# A minibinder for a DjlA-like domain, one substitution at a time

The target is a protein from Myxococcia that contains a co-chaperone DjlA N-terminal domain, and the sequence here may cover just one domain of it.

The site lies along the target's C-terminal helical stretch and takes in neighbouring helices and loops, mixing hydrophobic side chains with acidic ones. The binder is a 74-residue miniprotein with three helices. Every structure and binding outcome here comes from computation, and nothing has been measured.

Target sequence: MDVANKLAVCKVVAQAILSDAEITDEERAFLDKLMERYQLDPAQRREVLRRNVGDDPAELVRGIDDPGARETTLRELARAVATDGVLAAAEEQLLARVADALGIPREKVEDLIADAVLES

Starting binder: GPPPLDVDVSEVSPREHRRMARLLSRFLPDLQRRVKNPIFKKAGVDHDPDYDYSYLQVAAAARVALERRAAARQ

Structure prediction before any mutation:
Amino acid sequence: MDVANKLAVCKVVAQAILSDAEITDEERAFLDKLMERYQLDPAQRREVLRRNVGDDPAELVRGIDDPGARETTLRELARAVATDGVLAAAEEQLLARVADALGIPREKVEDLIADAVLES
Amino acid sequence: GPPPLDVDVSEVSPREHRRMARLLSRFLPDLQRRVKNPIFKKAGVDHDPDYDYSYLQVAAAARVALERRAAARQ
């Protein structure tokens, strides 16, 4: 996966985690591990962490054209929402908006959430 | 009584049970059922898709699903 797609994945995960009122240590650690796994440098990490309340998650993923990268994006987002202590209703809506933007059907979203639950 | 489910709930630790309950209770009821069914499917366990299995039963199925995933990597 190229760097632009890695940044987009981290940004949408950050939007889900950092724009919520009650971020947990587990959610922040998840994002930090993701950025480390993708080997983001300090400038890239600052860009990921710079989230505004009004940022549209669909816009953050719009540039991802590769089907594998689209699935990876939604998979990482599902993993983030399965992390302890986040508002479920807002996360469900965010997942649905991102899935629609990526052209991924709802059954796949449910399957990815199930995978994330198994991995916790 | 509940439909037969071929999982061993006695293998589930209290921590595993509480974590499954906490994760799944975050979802609205309709989504909870739809997430439980893929877990049973991934475990290869025959189940009634309309029955609302307990979080303990789902945690037991999750253990089986993870065992199957690990075995497939070998």

Each design makes one substitution in the running best, which is initially the starting binder.

## Helix 1 and the loop after it

What verdict would you give phenylalanine 27 to histidine for predicted binding?

Result: Unfavourable; predicted binding goes down.

The binder's Phe27 sits in a loop and rests against the target's Ile113. With histidine, the complex cannot be modelled confidently. A smaller, more polar ring is probably a poorer partner for isoleucine.

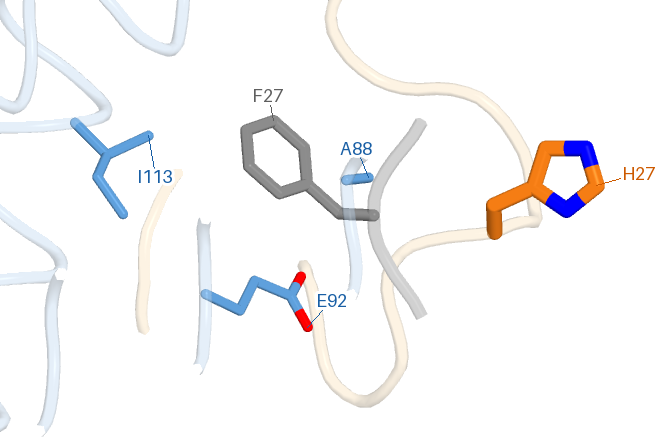
Phenylalanine 27 to histidine, overlaid on the earlier pose near Ala88, Glu92 and Ile113, with the old side chain gray, the new one orange and target residues blue. In every panel, a dashed line is a polar contact in that particular model; a bond that most other predictions lack is treated as absent in the text.

Judge the leucine 23 to tryptophan design: does predicted binding drop?

Result: Yes, it drops.

Leu23, in binder helix 1, only grazes the target's Ala82, Val117 and Ser120. Tryptophan yields no reliable pose, perhaps because its broad, rigid ring cannot fit between them.

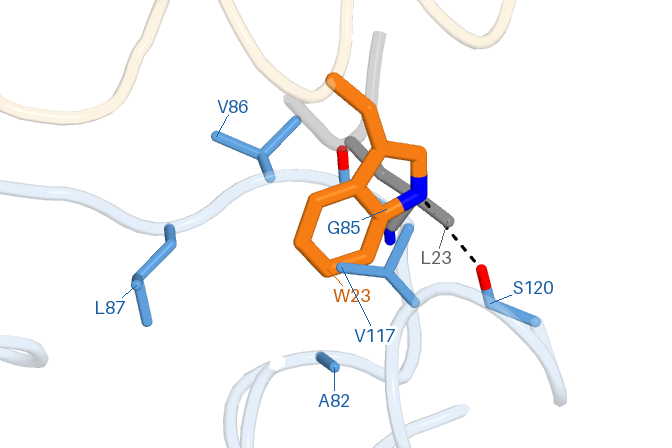
Leucine 23 to tryptophan, with target residues including Ala82, Val117 and Ser120.

## Helices 2 and 3

Compare leucine 56 to alanine with the running best: which is predicted to bind more tightly?

Result: The alanine design, which becomes the running best.

Neither residue at this position in binder helix 3 makes lasting contact with the target. Elsewhere, the binder's Phe27 picks up the target's Leu87. The smaller side chain may let the binder settle differently, but any such effect is indirect.

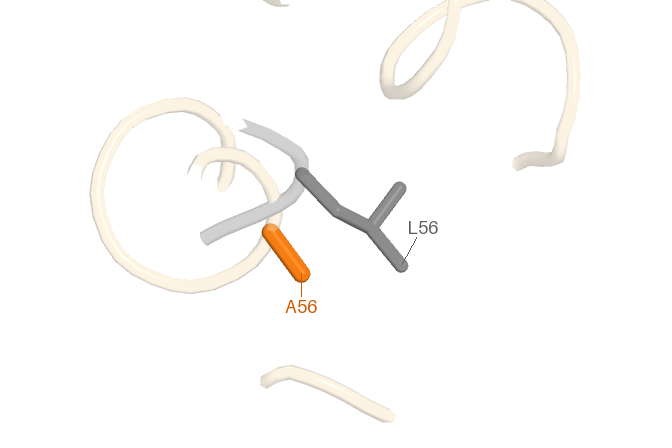
Leucine 56 to alanine, with no target residue close enough to draw.

Against the running best, does alanine 62 to asparagine improve predicted binding?

Result: No, predicted binding declines sharply.

Ala62, in binder helix 3, just brushes the target's Leu118. Asparagine leaves the pose uncertain, plausibly because it puts a larger, polar group in a tight, hydrophobic spot.

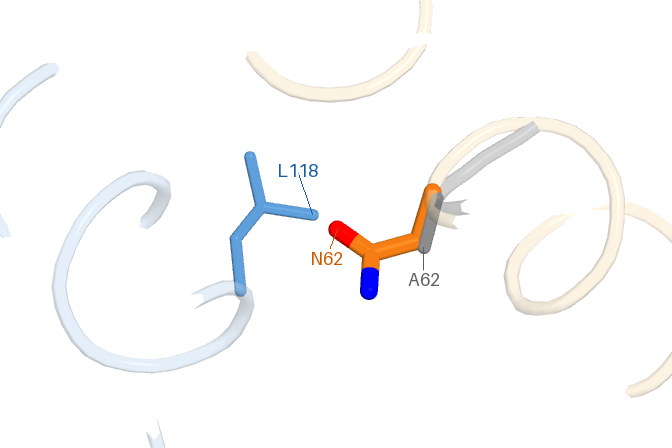
Alanine 62 to asparagine, overlaid on the earlier pose beside the target's Leu118.

What is your verdict on lysine 42 to serine?

Result: Very unfavourable; predicted binding goes far down.

From binder helix 2, Lys42 forms salt bridges with the target's Asp111 and Asp115. Serine has neither the charge nor the reach to replace it, which may be why no dependable pose emerges.

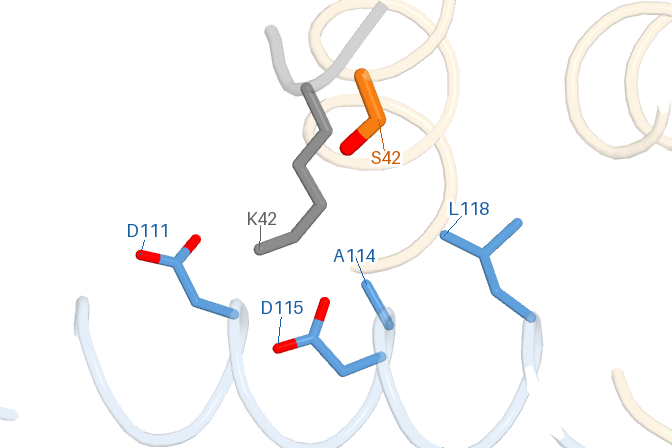
Lysine 42 to serine, with the target's Asp111, Ala114, Asp115 and Leu118.

Judge arginine 34 to histidine: does modelled binding drop?

Result: Yes, it falls.

Arg34, in binder helix 2, lies against the target's Glu110 and forms a salt bridge with it. Histidine stays in contact but offers a hydrogen bond instead. The binder's Pro38 trades the target's Asp111 for Glu110, and the binder's Leu24 loses the target's Val117. The cost may come from this wider rearrangement as well as the missing charge.

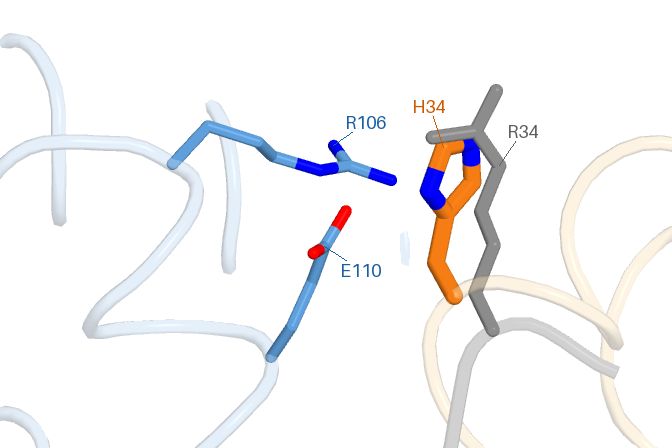
Arginine 34 to histidine, with the target's Arg106 and Glu110.

Which is expected to bind more tightly, valine 35 to proline or the running best?

Result: The running best, by a wide margin.

Val35, in binder helix 2, nestles against the target's Ile113 and Ala114. The proline design has no trustworthy pose. Proline lacks the backbone hydrogen bond donor a helix relies on, so it may distort the helix while also spoiling the fit.

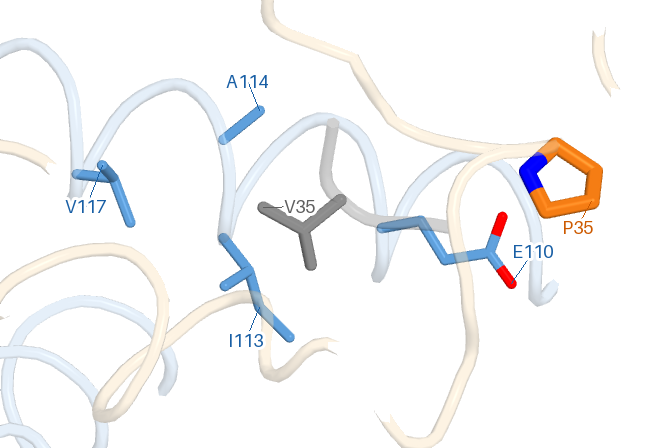
Valine 35 to proline, overlaid on the earlier pose near the target's Ile113, Ala114 and Val117.

Does arginine 69 to leucine improve predicted binding over the running best?

Result: No, it declines steeply.

Arg69, in binder helix 3, pairs its charge with the target's Asp115 and Glu119. With leucine, the binder cannot be placed with confidence. A hydrophobic side chain may be ill suited to these acidic surroundings.

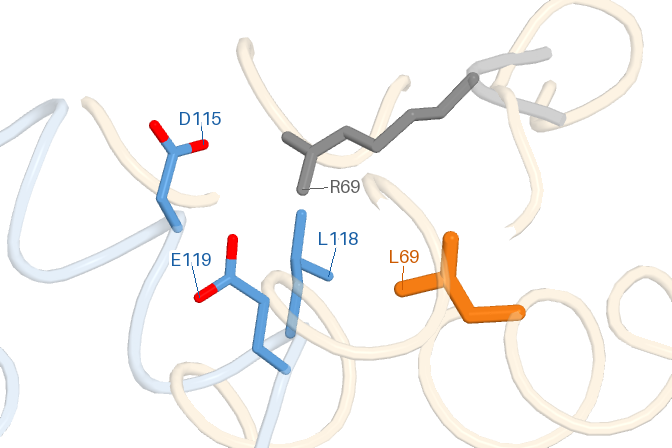
Arginine 69 to leucine, overlaid on the earlier pose near the target's Asp115, Leu118 and Glu119.

## The polar rim

What verdict would you give leucine 23 to arginine?

Result: Neutral; predicted binding is flat, and the running best stands.

Where the binder's leucine makes only glancing contact, arginine forms a salt bridge with the target's Asp84, and both touches and hydrogen-bonds to Ser120. Its flexibility may let it fit where tryptophan struggles. Exposed polar contacts compete with water, which could explain why they bring no gain.

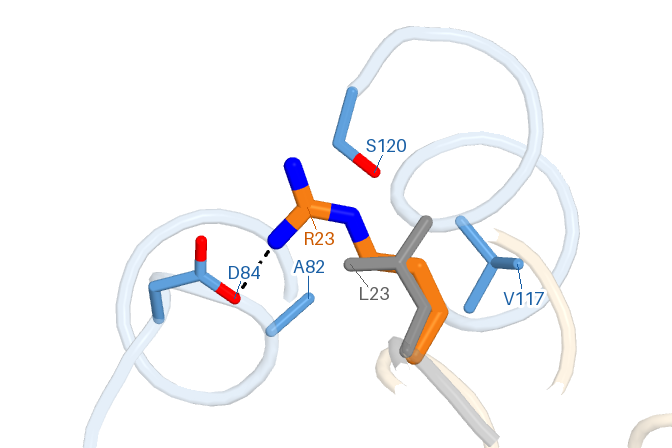
Leucine 23 to arginine, with the target's Ala82, Asp84, Val117 and Ser120.

Judge arginine 69 to isoleucine: does predicted binding drop?

Result: Yes, it drops a long way.

Like leucine, isoleucine cannot pair with the target's Asp115 and Glu119, and the pose is again uncertain. These designs alone cannot separate losing a charge from adding a hydrophobic group.

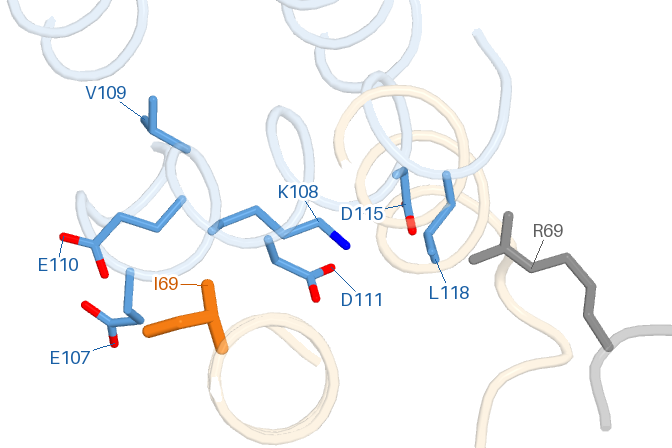
Arginine 69 to isoleucine, overlaid on the earlier pose, with target residues including Asp111, Asp115 and Leu118.

Compare arginine 34 to glutamine with the running best: which binds more tightly in the prediction?

Result: The running best does.

Glutamine still leans on the target's Glu110, without a salt bridge. As with histidine, the binder's Pro38 switches from Asp111 to Glu110 and its Leu24 lets go of Val117. The repeat suggests that both replacements nudge the binder into a similar, less favourable seating.

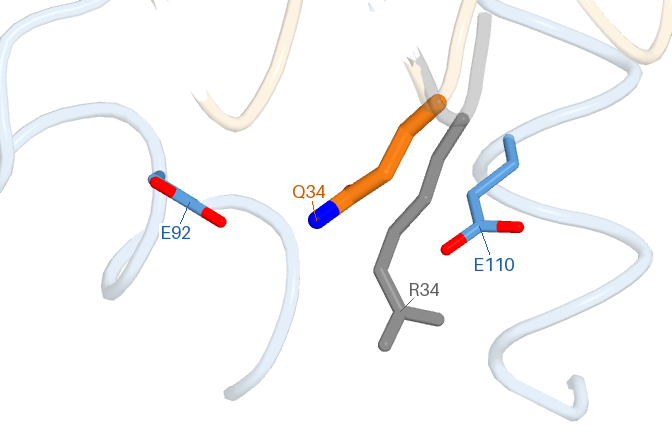
Arginine 34 to glutamine, with the target's Glu92 and Glu110.

Does arginine 19 to serine improve on the running best's predicted binding?

Result: No, the two are on a par, so the arginine stays.

Arg19, in binder helix 1, hydrogen-bonds to the target's backbone at Val117 and Ser120. Serine makes no persistent contact, while the binder's Leu23 now rests on Ser120. The hydrogen bonds seem dispensable, or else the new packing offsets their loss.

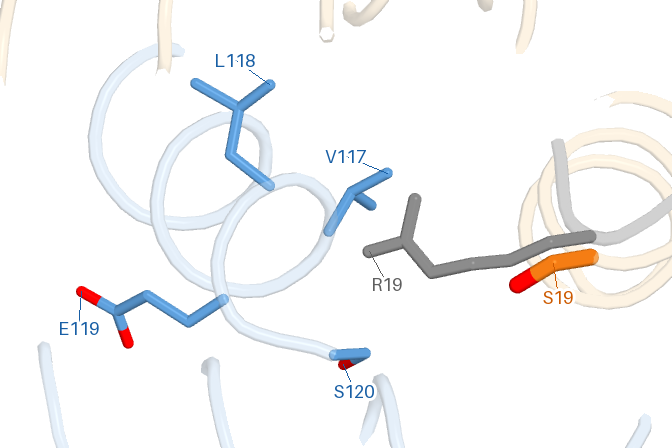
Arginine 19 to serine, with the target's Val117, Leu118, Glu119 and Ser120.

## Helix 2, helix 3 and the loop between them

What is your verdict on valine 35 to alanine?

Result: Strongly unfavourable; predicted binding goes well down.

Alanine suits a helix, yet like proline it gives no convincing pose. That points to the valine side chain itself, whose branched shape probably fills space against the target's Ile113 and Ala114 that alanine leaves empty.

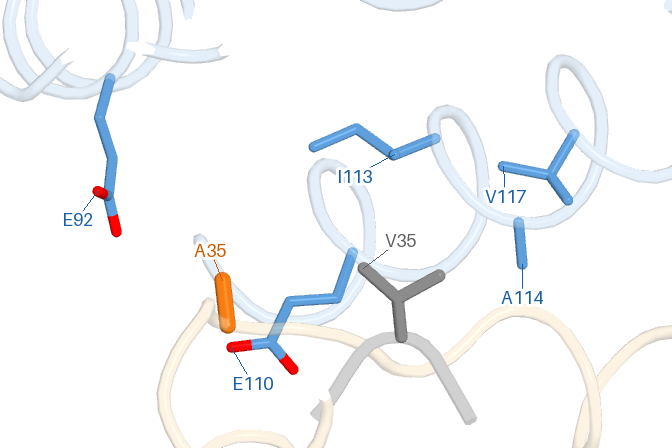
Valine 35 to alanine, overlaid on the earlier pose near the target's Ile113, Ala114 and Val117.

Judge proline 49 to glutamate: does computed binding drop?

Result: Yes, it drops heavily.

Pro49 sits in a binder loop with no regular target contact, yet glutamate leaves the whole pose in doubt. The contacts do not explain this. Proline may stiffen the loop, or an added negative charge may be unwelcome opposite an acidic site.

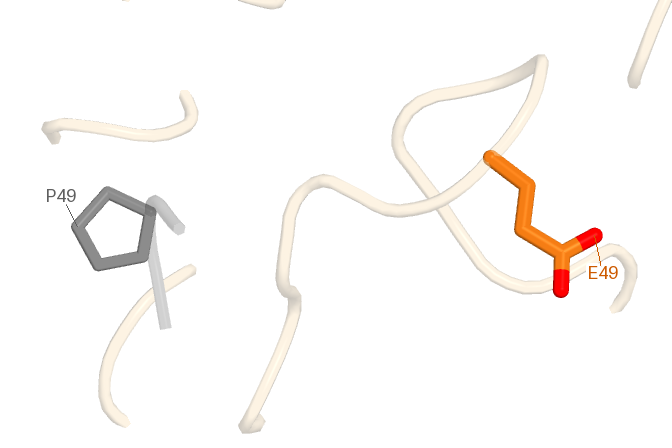
Proline 49 to glutamate, overlaid on the earlier pose, with no target residue close enough to draw.

Which is predicted to bind more tightly, arginine 69 to asparagine or the running best?

Result: Neither; they look equivalent, and the arginine is kept.

Asparagine gives up the salt bridges to the target's Asp115 and Glu119 and makes no stable contact in their place. Those bridges therefore look optional, and the trouble with leucine and isoleucine more likely lies in their hydrophobic character or shape.

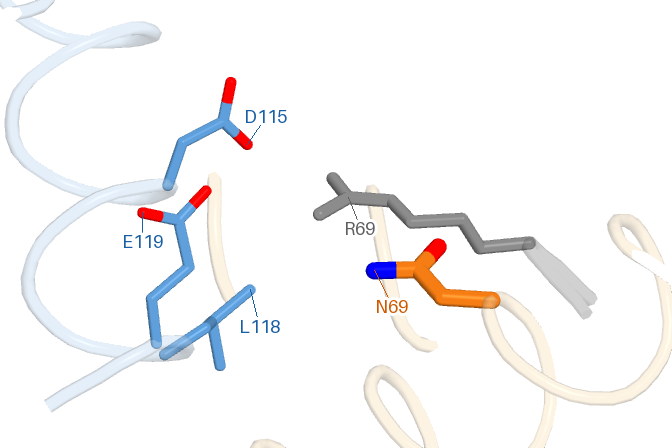
Arginine 69 to asparagine, with the target's Asp115, Leu118 and Glu119.

Compared with the running best, does proline 38 to serine improve predicted binding?

Result: Yes, it improves, and this design becomes the running best, with Ala56 retained.

Pro38, in binder helix 2, presses on the target's Asp111 and Ala114. Serine instead hydrogen-bonds to Asp111. The binder's Phe27 gains the target's Val81, and its Lys42 gains Ala114 but loses the salt bridge to Asp111. Binder residues Leu24 and Ile39 part from Val117 and Leu118, respectively. A hydroxyl suits the aspartate, and removing proline may also relax the helix.

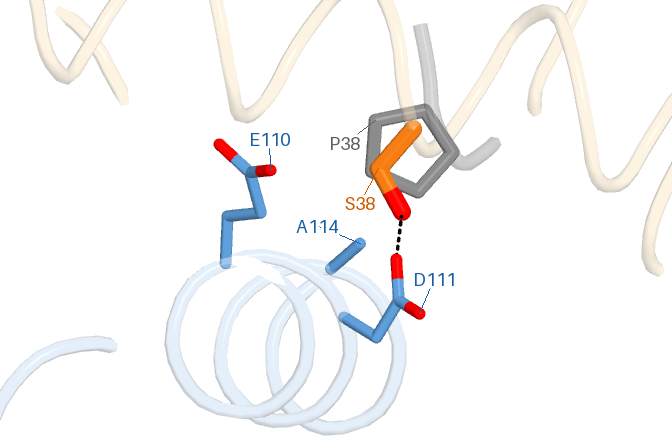
Proline 38 to serine, with the target's Glu110, Asp111 and Ala114.

What verdict would you give arginine 34 to glycine?

Result: Favourable; predicted binding goes up, and the substitution is kept.

The binder's Arg34 pairs with the target's Glu110, but here also lies near the like-charged Arg106. Glycine removes both interactions and scarcely reaches Glu110. The binder's Leu31 now meets Arg106, and its Arg26 meets the target's Ala89.

Relieving repulsion is unlikely to be the whole story, since histidine and glutamine also give up arginine's charge. Glycine may help by freeing space, though only this substitution is tested alongside Ser38, so the background could matter too.

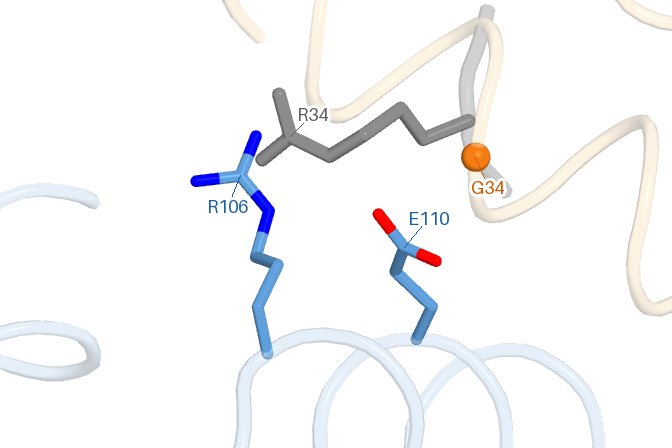
Arginine 34 to glycine, with the target's Arg106 and Glu110.

## What this target wants from a binder

The best design overall combines leucine 56 to alanine, proline 38 to serine and arginine 34 to glycine. It is predicted to bind far better than the starting binder, with a confidently modelled interface.

Final binder: GPPPLDVDVSEVSPREHRRMARLLSRFLPDLQRGVKNSIFKKAGVDHDPDYDYSYAQVAAAARVALERRAAARQ

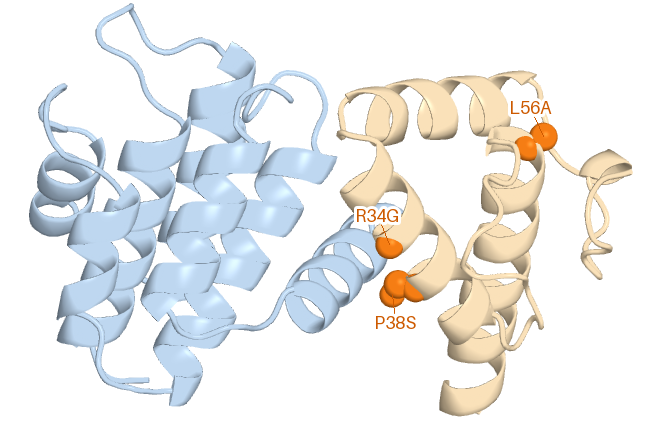
The final complex, with the target pale blue, the binder pale orange and side chains that differ from the start as orange spheres.

The predictions favour hydrophobic cover for the target's Ile113, Ala114, Val117 and Leu118. The binder's Phe27 and Val35 appear central, supported by Met20, Leu31, Ile39, Ala65 and Leu66, whose roles are untested by substitution.

Opposite the target's Asp111 and Asp115, they favour a small hydrogen bond donor at binder position 38 and a long, positive side chain at 42. Position 69 accepts arginine or asparagine, and the polar contacts available at 19 and 23 look optional. Glycine is preferred at 34, at least with Ser38, while Ala56 and Pro49 matter without steadily touching the target.

The predictions argue against a polar ring at binder position 27, a bulky ring at 23, alanine or proline at 35, a larger polar group at 62, and hydrophobic side chains at 69.